A minibinder against Cytomitobacter thioredoxin, mutation by mutation

We begin with a helical binder of 83 residues, sitting against thioredoxin from Cytomitobacter mainly through its third and fourth helices. A structure prediction model supplies every structure and binding outcome here, so none is a measurement.

Our starting binder: QRKLPKEKKKKYLEKLKEFMKEGKKAKNIKEILGFDEVDEEDLYELEVQFFDKVQENYDEYLEKVENKSKEYVIYSFLLSILN

Its target: MNVININQENLNKLESGLCVLDFWAQWCGPCLNFSPIFEQVAKESNDGVSFCKINIDEMSSISQNYNVRSIPTLVILKDGKEIDRKTGSMSAEDLQKWINSNID

A model of the two together, with the target as the first chain:
Amino acid sequence: MNVININQENLNKLESGLCVLDFWAQWCGPCLNFSPIFEQVAKESNDGVSFCKINIDEMSSISQNYNVRSIPTLVILKDGKEIDRKTGSMSAEDLQKWINSNID
Amino acid sequence: QRKLPKEKKKKYLEKLKEFMKEGKKAKNIKEILGFDEVDEEDLYELEVQFFDKVQENYDEYLEKVENKSKEYVIYSFLLSILN
């Protein structure tokens, strides 16, 4: 699947289903290094998971609502409710394992 | 961590001031200081320092971005280092 860049027009995407959120910024070197890994896992994933990027400089209120205290931060939502989070980047393998552990 | 020589500080400060006059948006520090004008080691150190400063008070960063701009916060940081 393609990664979804979250903005005010599509913010309701986060309200249903299983979503993996990537909070990032252009000045965040570790975030930029992680971005292609996030995209790779999204392309290899089935239709059951939405991969969403949240630019904290453009969507600051969302970052505050999720109590994000550092970036990169990953959050898994199920029907709009946070069920897990991880701070820092990770390998494609670890990201896939983490997502899969939250499906079942 | 290493300190920048006075000559480099002066060079980068002049680039920052030029960029600020143009009123453009900036993606990162490298764009502000010039892709061919900034030493990669200096850039890395500035980016790490900015990253660390934001992480020390993340909520304050987001409030300033919302009330002003990302560029305002970056400029303020660079001015504090380069002056």
């Amino acid at each position: 699947m393609n990664v979804i860049n979250i903005n005010q027009e599509n913010l309701n995407k986060l309200e249903s289903g299983l979503c993996v959120l990537d909070f990032w910024a252009q000045w965040c070197g570790p975030c930029l290094n992680f971005s292609p890994i996030f995209e790779q896992v999204a392309k290899e994933s089935n239709d059951g998971v939405s991969f969403c990027k949240i630019n904290i400089d453009e969507m600051s209120s969302i970052s505050q609502n999720y109590n994000v205290r550092s970036i990169p931060t990953l959050v898994i939502l199920k029907d709009g409710k946070e069920i897990d989070r991880k701070t820092g980047s990770m390998s494609a393998e670890d990201l896939q394992k983490w997502i899969n552990s939250n499906i079942d | 961590q290493r300190k920048l020589p006075k000559e480099k500080k002066k060079k980068y400060l002049e680039k920052l001031k030029e960029f600020m006059k143009e009123g453009k948006k900036a993606k990162n520090i490298k764009e502000i200081l010039g892709f061919d004008e900034v030493d990669e080691e200096d850039l890395y150190e500035l980016e790490v320092q900015f990253f660390d400063k934001v992480q020390e008070n993340y909520d304050e960063y987001l409030e300033k971005v919302e009330n002003k701009s990302k560029e305002y916060v970056i400029y303020s940081f660079l001015l504090s280092i380069l002056n």

From helix 3, the binder's F50, F51 and V54 gather around target W27, while its Q55 hydrogen bonds to the backbone of target I71. From helix 4, the binder's Y58 lies against target I56 and the loop from V68 to I71, and its D59 pairs with target R69. Farther along, binder Y61, L62, V65, E66 and K70 cover the area around target D57 and S60. This design is the current lead until a mutant beats it.

The short version for our first mutant, K27Y: likely worse binding. The binder's loop lysine only grazes target Q26 and W27, yet with tyrosine there the model cannot place the binder reliably. Such faint contacts do little to explain the loss.

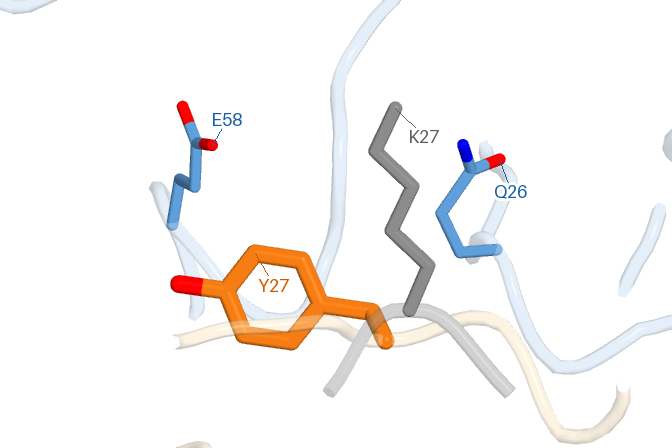
K27Y near target Q26 and E58, with the old side chain gray, the new one orange and target residues blue. Here and below, any dashes link polar atoms that lie close in one sampled model; the text goes by what most predictions agree on, which may be fewer bonds.

With K27P/N28M in place, the binder is predicted to roughly match the current lead. Both loop positions go from brushing target Q26 to resting against it. Closer contact at this edge brings no evident advantage, and we keep the starting design.

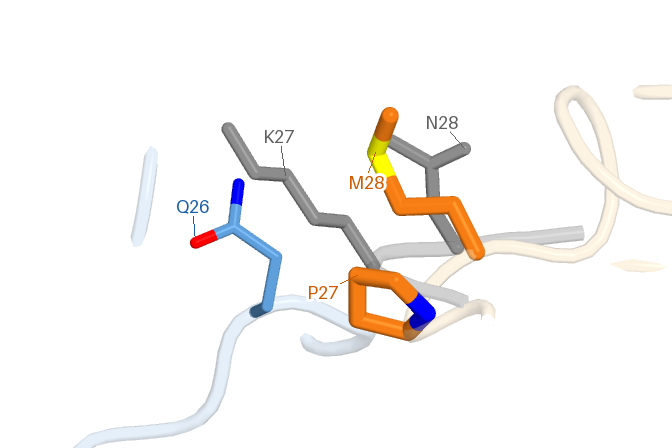
K27P/N28M beside target Q26.

Carrying Q55D/D59K, the binder forms a weaker predicted interaction than the current lead, and its position becomes uncertain. Binder Q55 had bonded to the target's I71 backbone, and binder D59 had a salt bridge with target R69. Aspartate lacks glutamine's hydrogen bond donor, and lysine puts a positive charge opposite arginine. Either could be responsible.

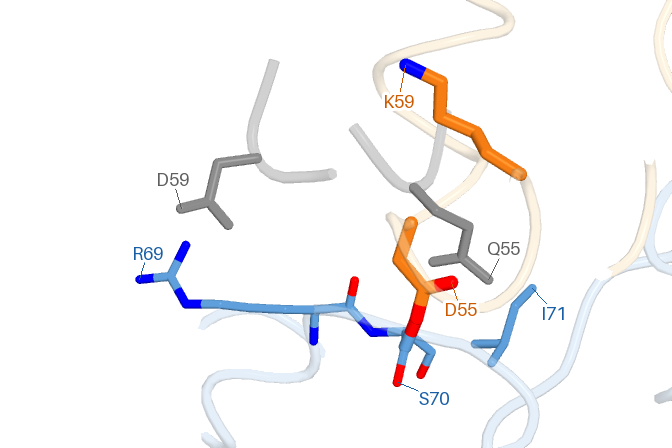
Q55D/D59K with target R69, S70 and I71.

For Y58G, the short version is likely worse binding. The tyrosine had lain against target I56 and the V68 to I71 loop, and hydrogen bonded to target S63. With glycine, no dependable binding arrangement emerges. Presumably it leaves that surface uncovered, and its flexibility may also loosen helix 4.

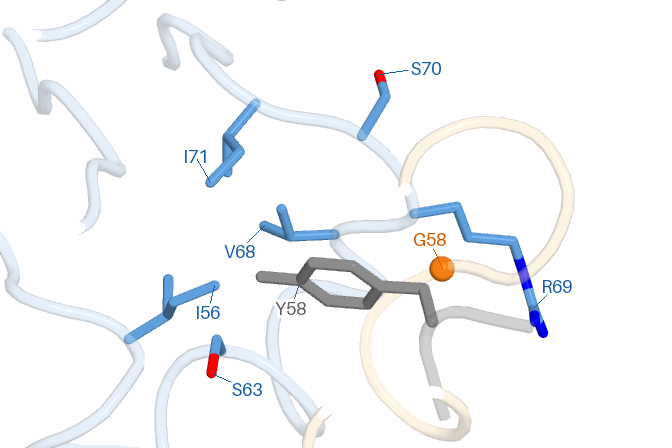
Y58G with target I56, S63 and V68 through I71.

With Y58I in place, the binder is predicted to outbind the current lead by a wide margin. Isoleucine keeps the contacts with target I56, R69, S70 and I71, giving up V68 and the hydrogen bond to S63. Binder L62 now reaches that serine. My reading is that the site wants a hydrophobic side chain, but a more compact one than tyrosine. We carry Y58I forward.

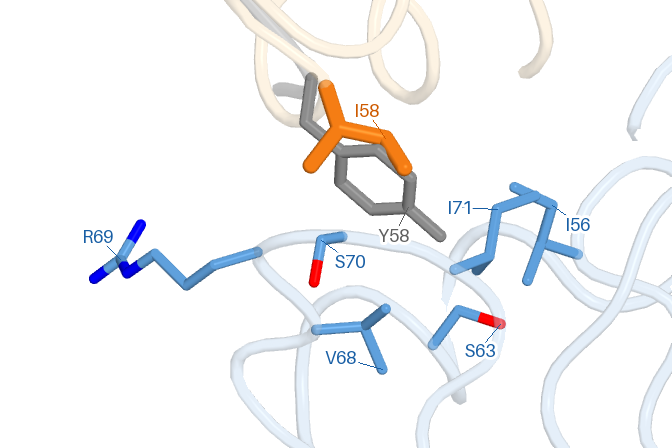
Y58I with target I56, S63 and V68 through I71.

Carrying E66L/K70Y, the binder has a weaker modelled interaction than the current lead. Binder E66 had hydrogen bonded to target S60 and S61, whereas leucine only skims target S60 and Q64. The new tyrosine keeps the lysine's contact with target D57 and adds W27. Losing polar partners for the serines is a plausible cost, though we cannot separate the two mutations.

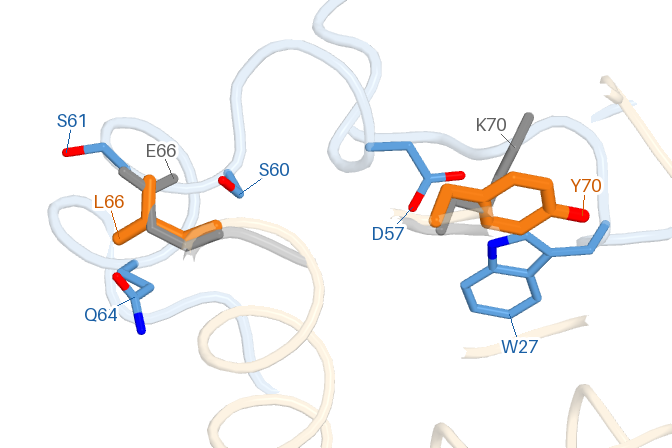
E66L/K70Y with target W27, D57, S60, S61 and Q64.

L62F, in brief: likely much worse binding. Phenylalanine meets the same target residues as leucine, namely I56, S60, S63 and Q64, but binder I58 loses touch with target I71. The larger ring may be prying the neighboring part of the helix out of position.

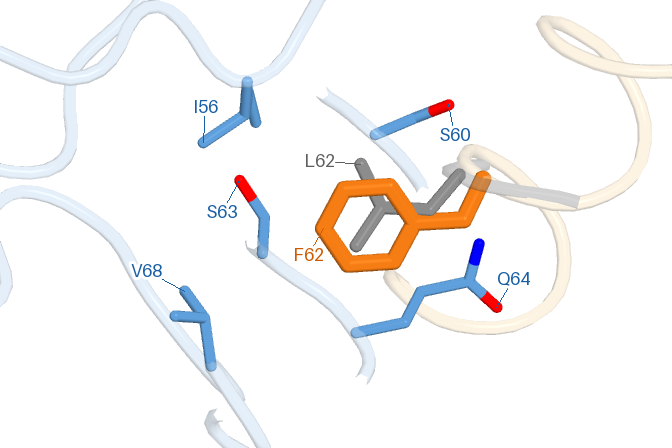
L62F with target I56, S60, S63, Q64 and V68.

With Q55L in place, the binder is expected to fall far short of the current lead, and the model settles on no clear placement. Glutamine had rested on target S70 and bonded to the I71 backbone. Leucine's side chain cannot make that bond, which suggests that this exposed backbone needs a polar partner.

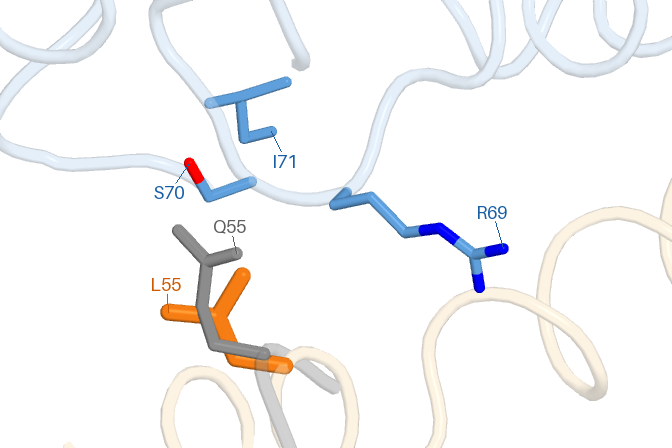
Q55L with target R69, S70 and I71.

Carrying F51S, the binder forms a predicted interaction about as strong as the current lead's. Phenylalanine had covered target W27, C28 and P30, and serine retains only W27. Meanwhile binder Q55 shifts its packing from target S70 to W27, and at target D57, binder K70 gains a salt bridge as V65 drops away. These adjustments may offset the missing ring. The lead keeps its phenylalanine.

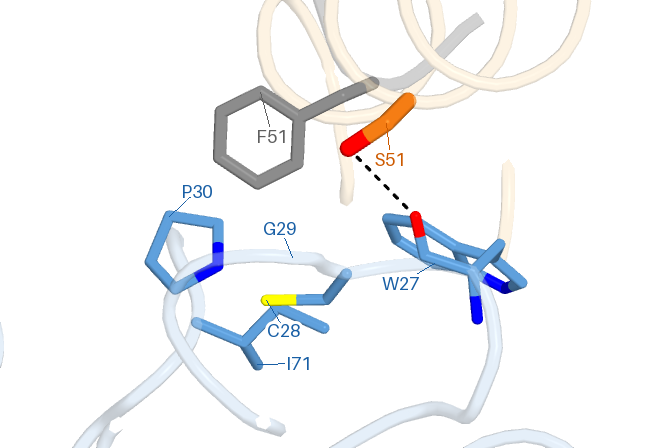
F51S with target W27 through P30 and I71.

The short version for V54F: likely no real change. Either side chain rests on target W27. Binder K70 gains a salt bridge with target D57, while binder D59 loses its bridge with target R69. It looks like an even trade, and we keep the valine.

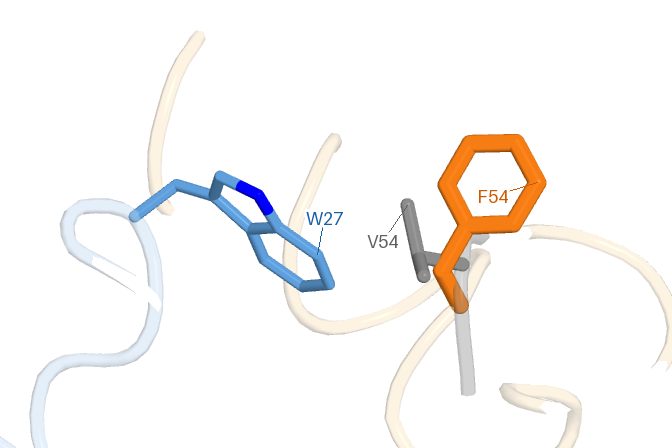
V54F beside target W27.

With Y61D/E66D in place, the binder is predicted to badly underperform the current lead, and where it sits is unclear. Binder Y61 had both packed against and hydrogen bonded to target W27 and D57, while binder E66 bonded to target S60 and S61. We have removed a ring, put a negative charge near target D57 and shortened the reach toward the serines. Any of these could contribute.

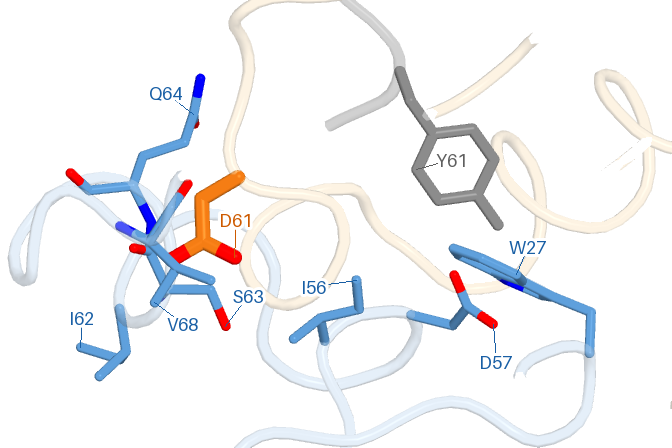
Y61D, laid onto the earlier design's pose, with target W27, I56, D57, I62, S63, Q64 and V68.

Carrying Q55N/I58V, the binder forms a stronger predicted interaction than the current lead. Asparagine preserves the contact with target S70 and the bond to the I71 backbone, and also packs against I71. Valine gives up target I56 and I71, keeps R69 and S70, and adds V68, while its own backbone hydrogen bonds to that of R69. Binder E66 engages target S60 and S61 more fully, though binder V65 leaves target D57. The shorter side chains may let the two backbones draw closer. We cannot credit either alone, and both go forward.

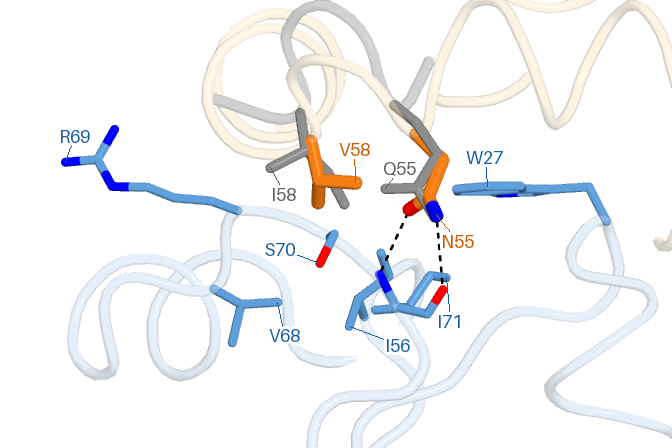
Q55N/I58V with target W27, I56 and V68 through I71.

For L62F on this new background, the short version is likely much worse binding. The ring again keeps leucine's target partners, but binder V58 loses target V68 and the backbone bond to R69, and binder Y61 loses target I56. Once more, bulk here seems to displace the neighbors.

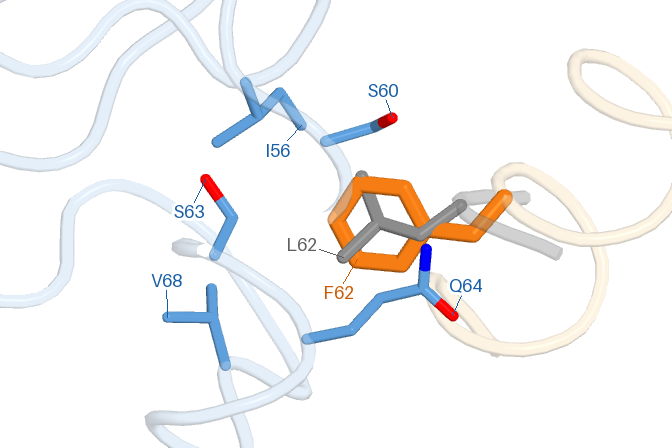
L62F with target I56, S60, S63, Q64 and V68.

With L46I in place, the binder is predicted to outbind the current lead. Neither side chain at this helix 3 position has any lasting contact with the target, so the contacts offer no explanation. An effect on the binder's own packing is possible. L46I joins the lead.

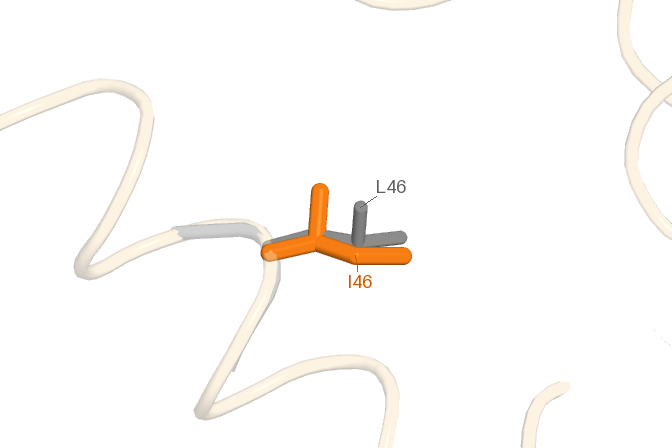
L46I, with no target residue close enough to be drawn.

Carrying F51S on this background, the binder has a far weaker predicted interaction than the current lead. The ring had covered target W27, C28 and P30, and without it the model now finds no convincing fit. Why was the same mutation tolerated earlier? Perhaps binder Q55 could compensate at target W27 where the shorter N55 cannot, although positions 46 and 58 have changed too.

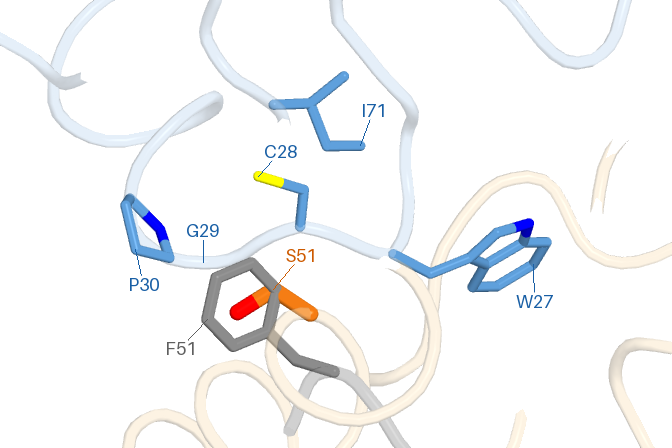
F51S with target W27 through P30 and I71.

F51S/L62F, in short: likely much worse binding. The serine touches only target C28, and the new phenylalanine lacks leucine's contact with target S63. Binder V58 loses target V68, S70 and the backbone bond to R69. New contacts from binder I29 to target W27 and binder Y44 to target G29 suggest a shifted fit, but they do not rescue it.

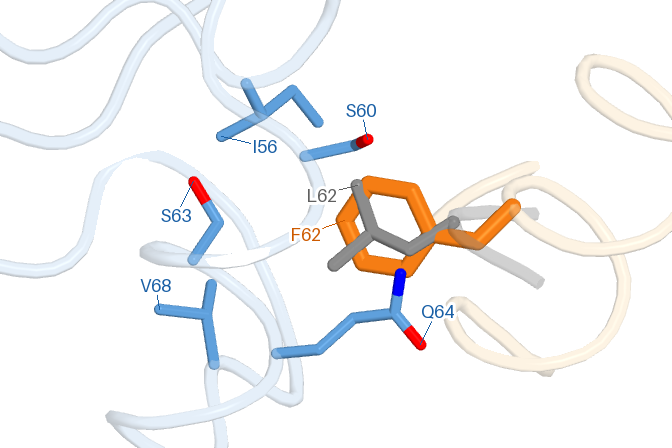
L62F in the double mutant, with target I56, S60, S63, Q64 and V68.

Our best design therefore differs from the start by L46I/Q55N/Y58V. It is predicted to bind far better, and its interface is modelled with confidence.

The final binder: QRKLPKEKKKKYLEKLKEFMKEGKKAKNIKEILGFDEVDEEDLYEIEVQFFDKVNENVDEYLEKVENKSKEYVIYSFLLSILN

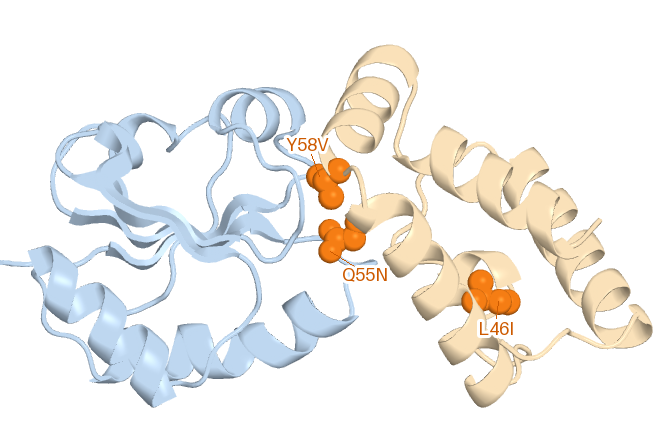
The whole final complex, with the target pale blue, the binder pale orange and side chains that differ from the start as orange spheres.

So what does this target want? The predictions favor hydrophobic cover for target W27, supplied by binder F50, F51, V54 and Y61, with the ring at 51 extending to target C28 and P30. Along the target's V68 to I71 loop, they favor a polar amide at binder position 55 and a compact, branched hydrophobic residue at 58, with asparagine and valine the best pair tried. They favor leucine at binder position 62, facing target I56 and the helix beyond, and isoleucine at 46, away from the interface. The best design also keeps its polar pairings: binder D59 with target R69, binder Y61 with target W27 and D57, and binder E66 with target S60 and S61. Mutations at those three positions came only in pairs, so their individual worth is less certain.

On the binder, the predictions argue against leucine at 55, glycine or tyrosine at 58, phenylalanine at 62 and, in the final background, serine at 51. They favor a close fit with the target's backbone hydrogen bonds satisfied, and they give no reward for simply adding bulk.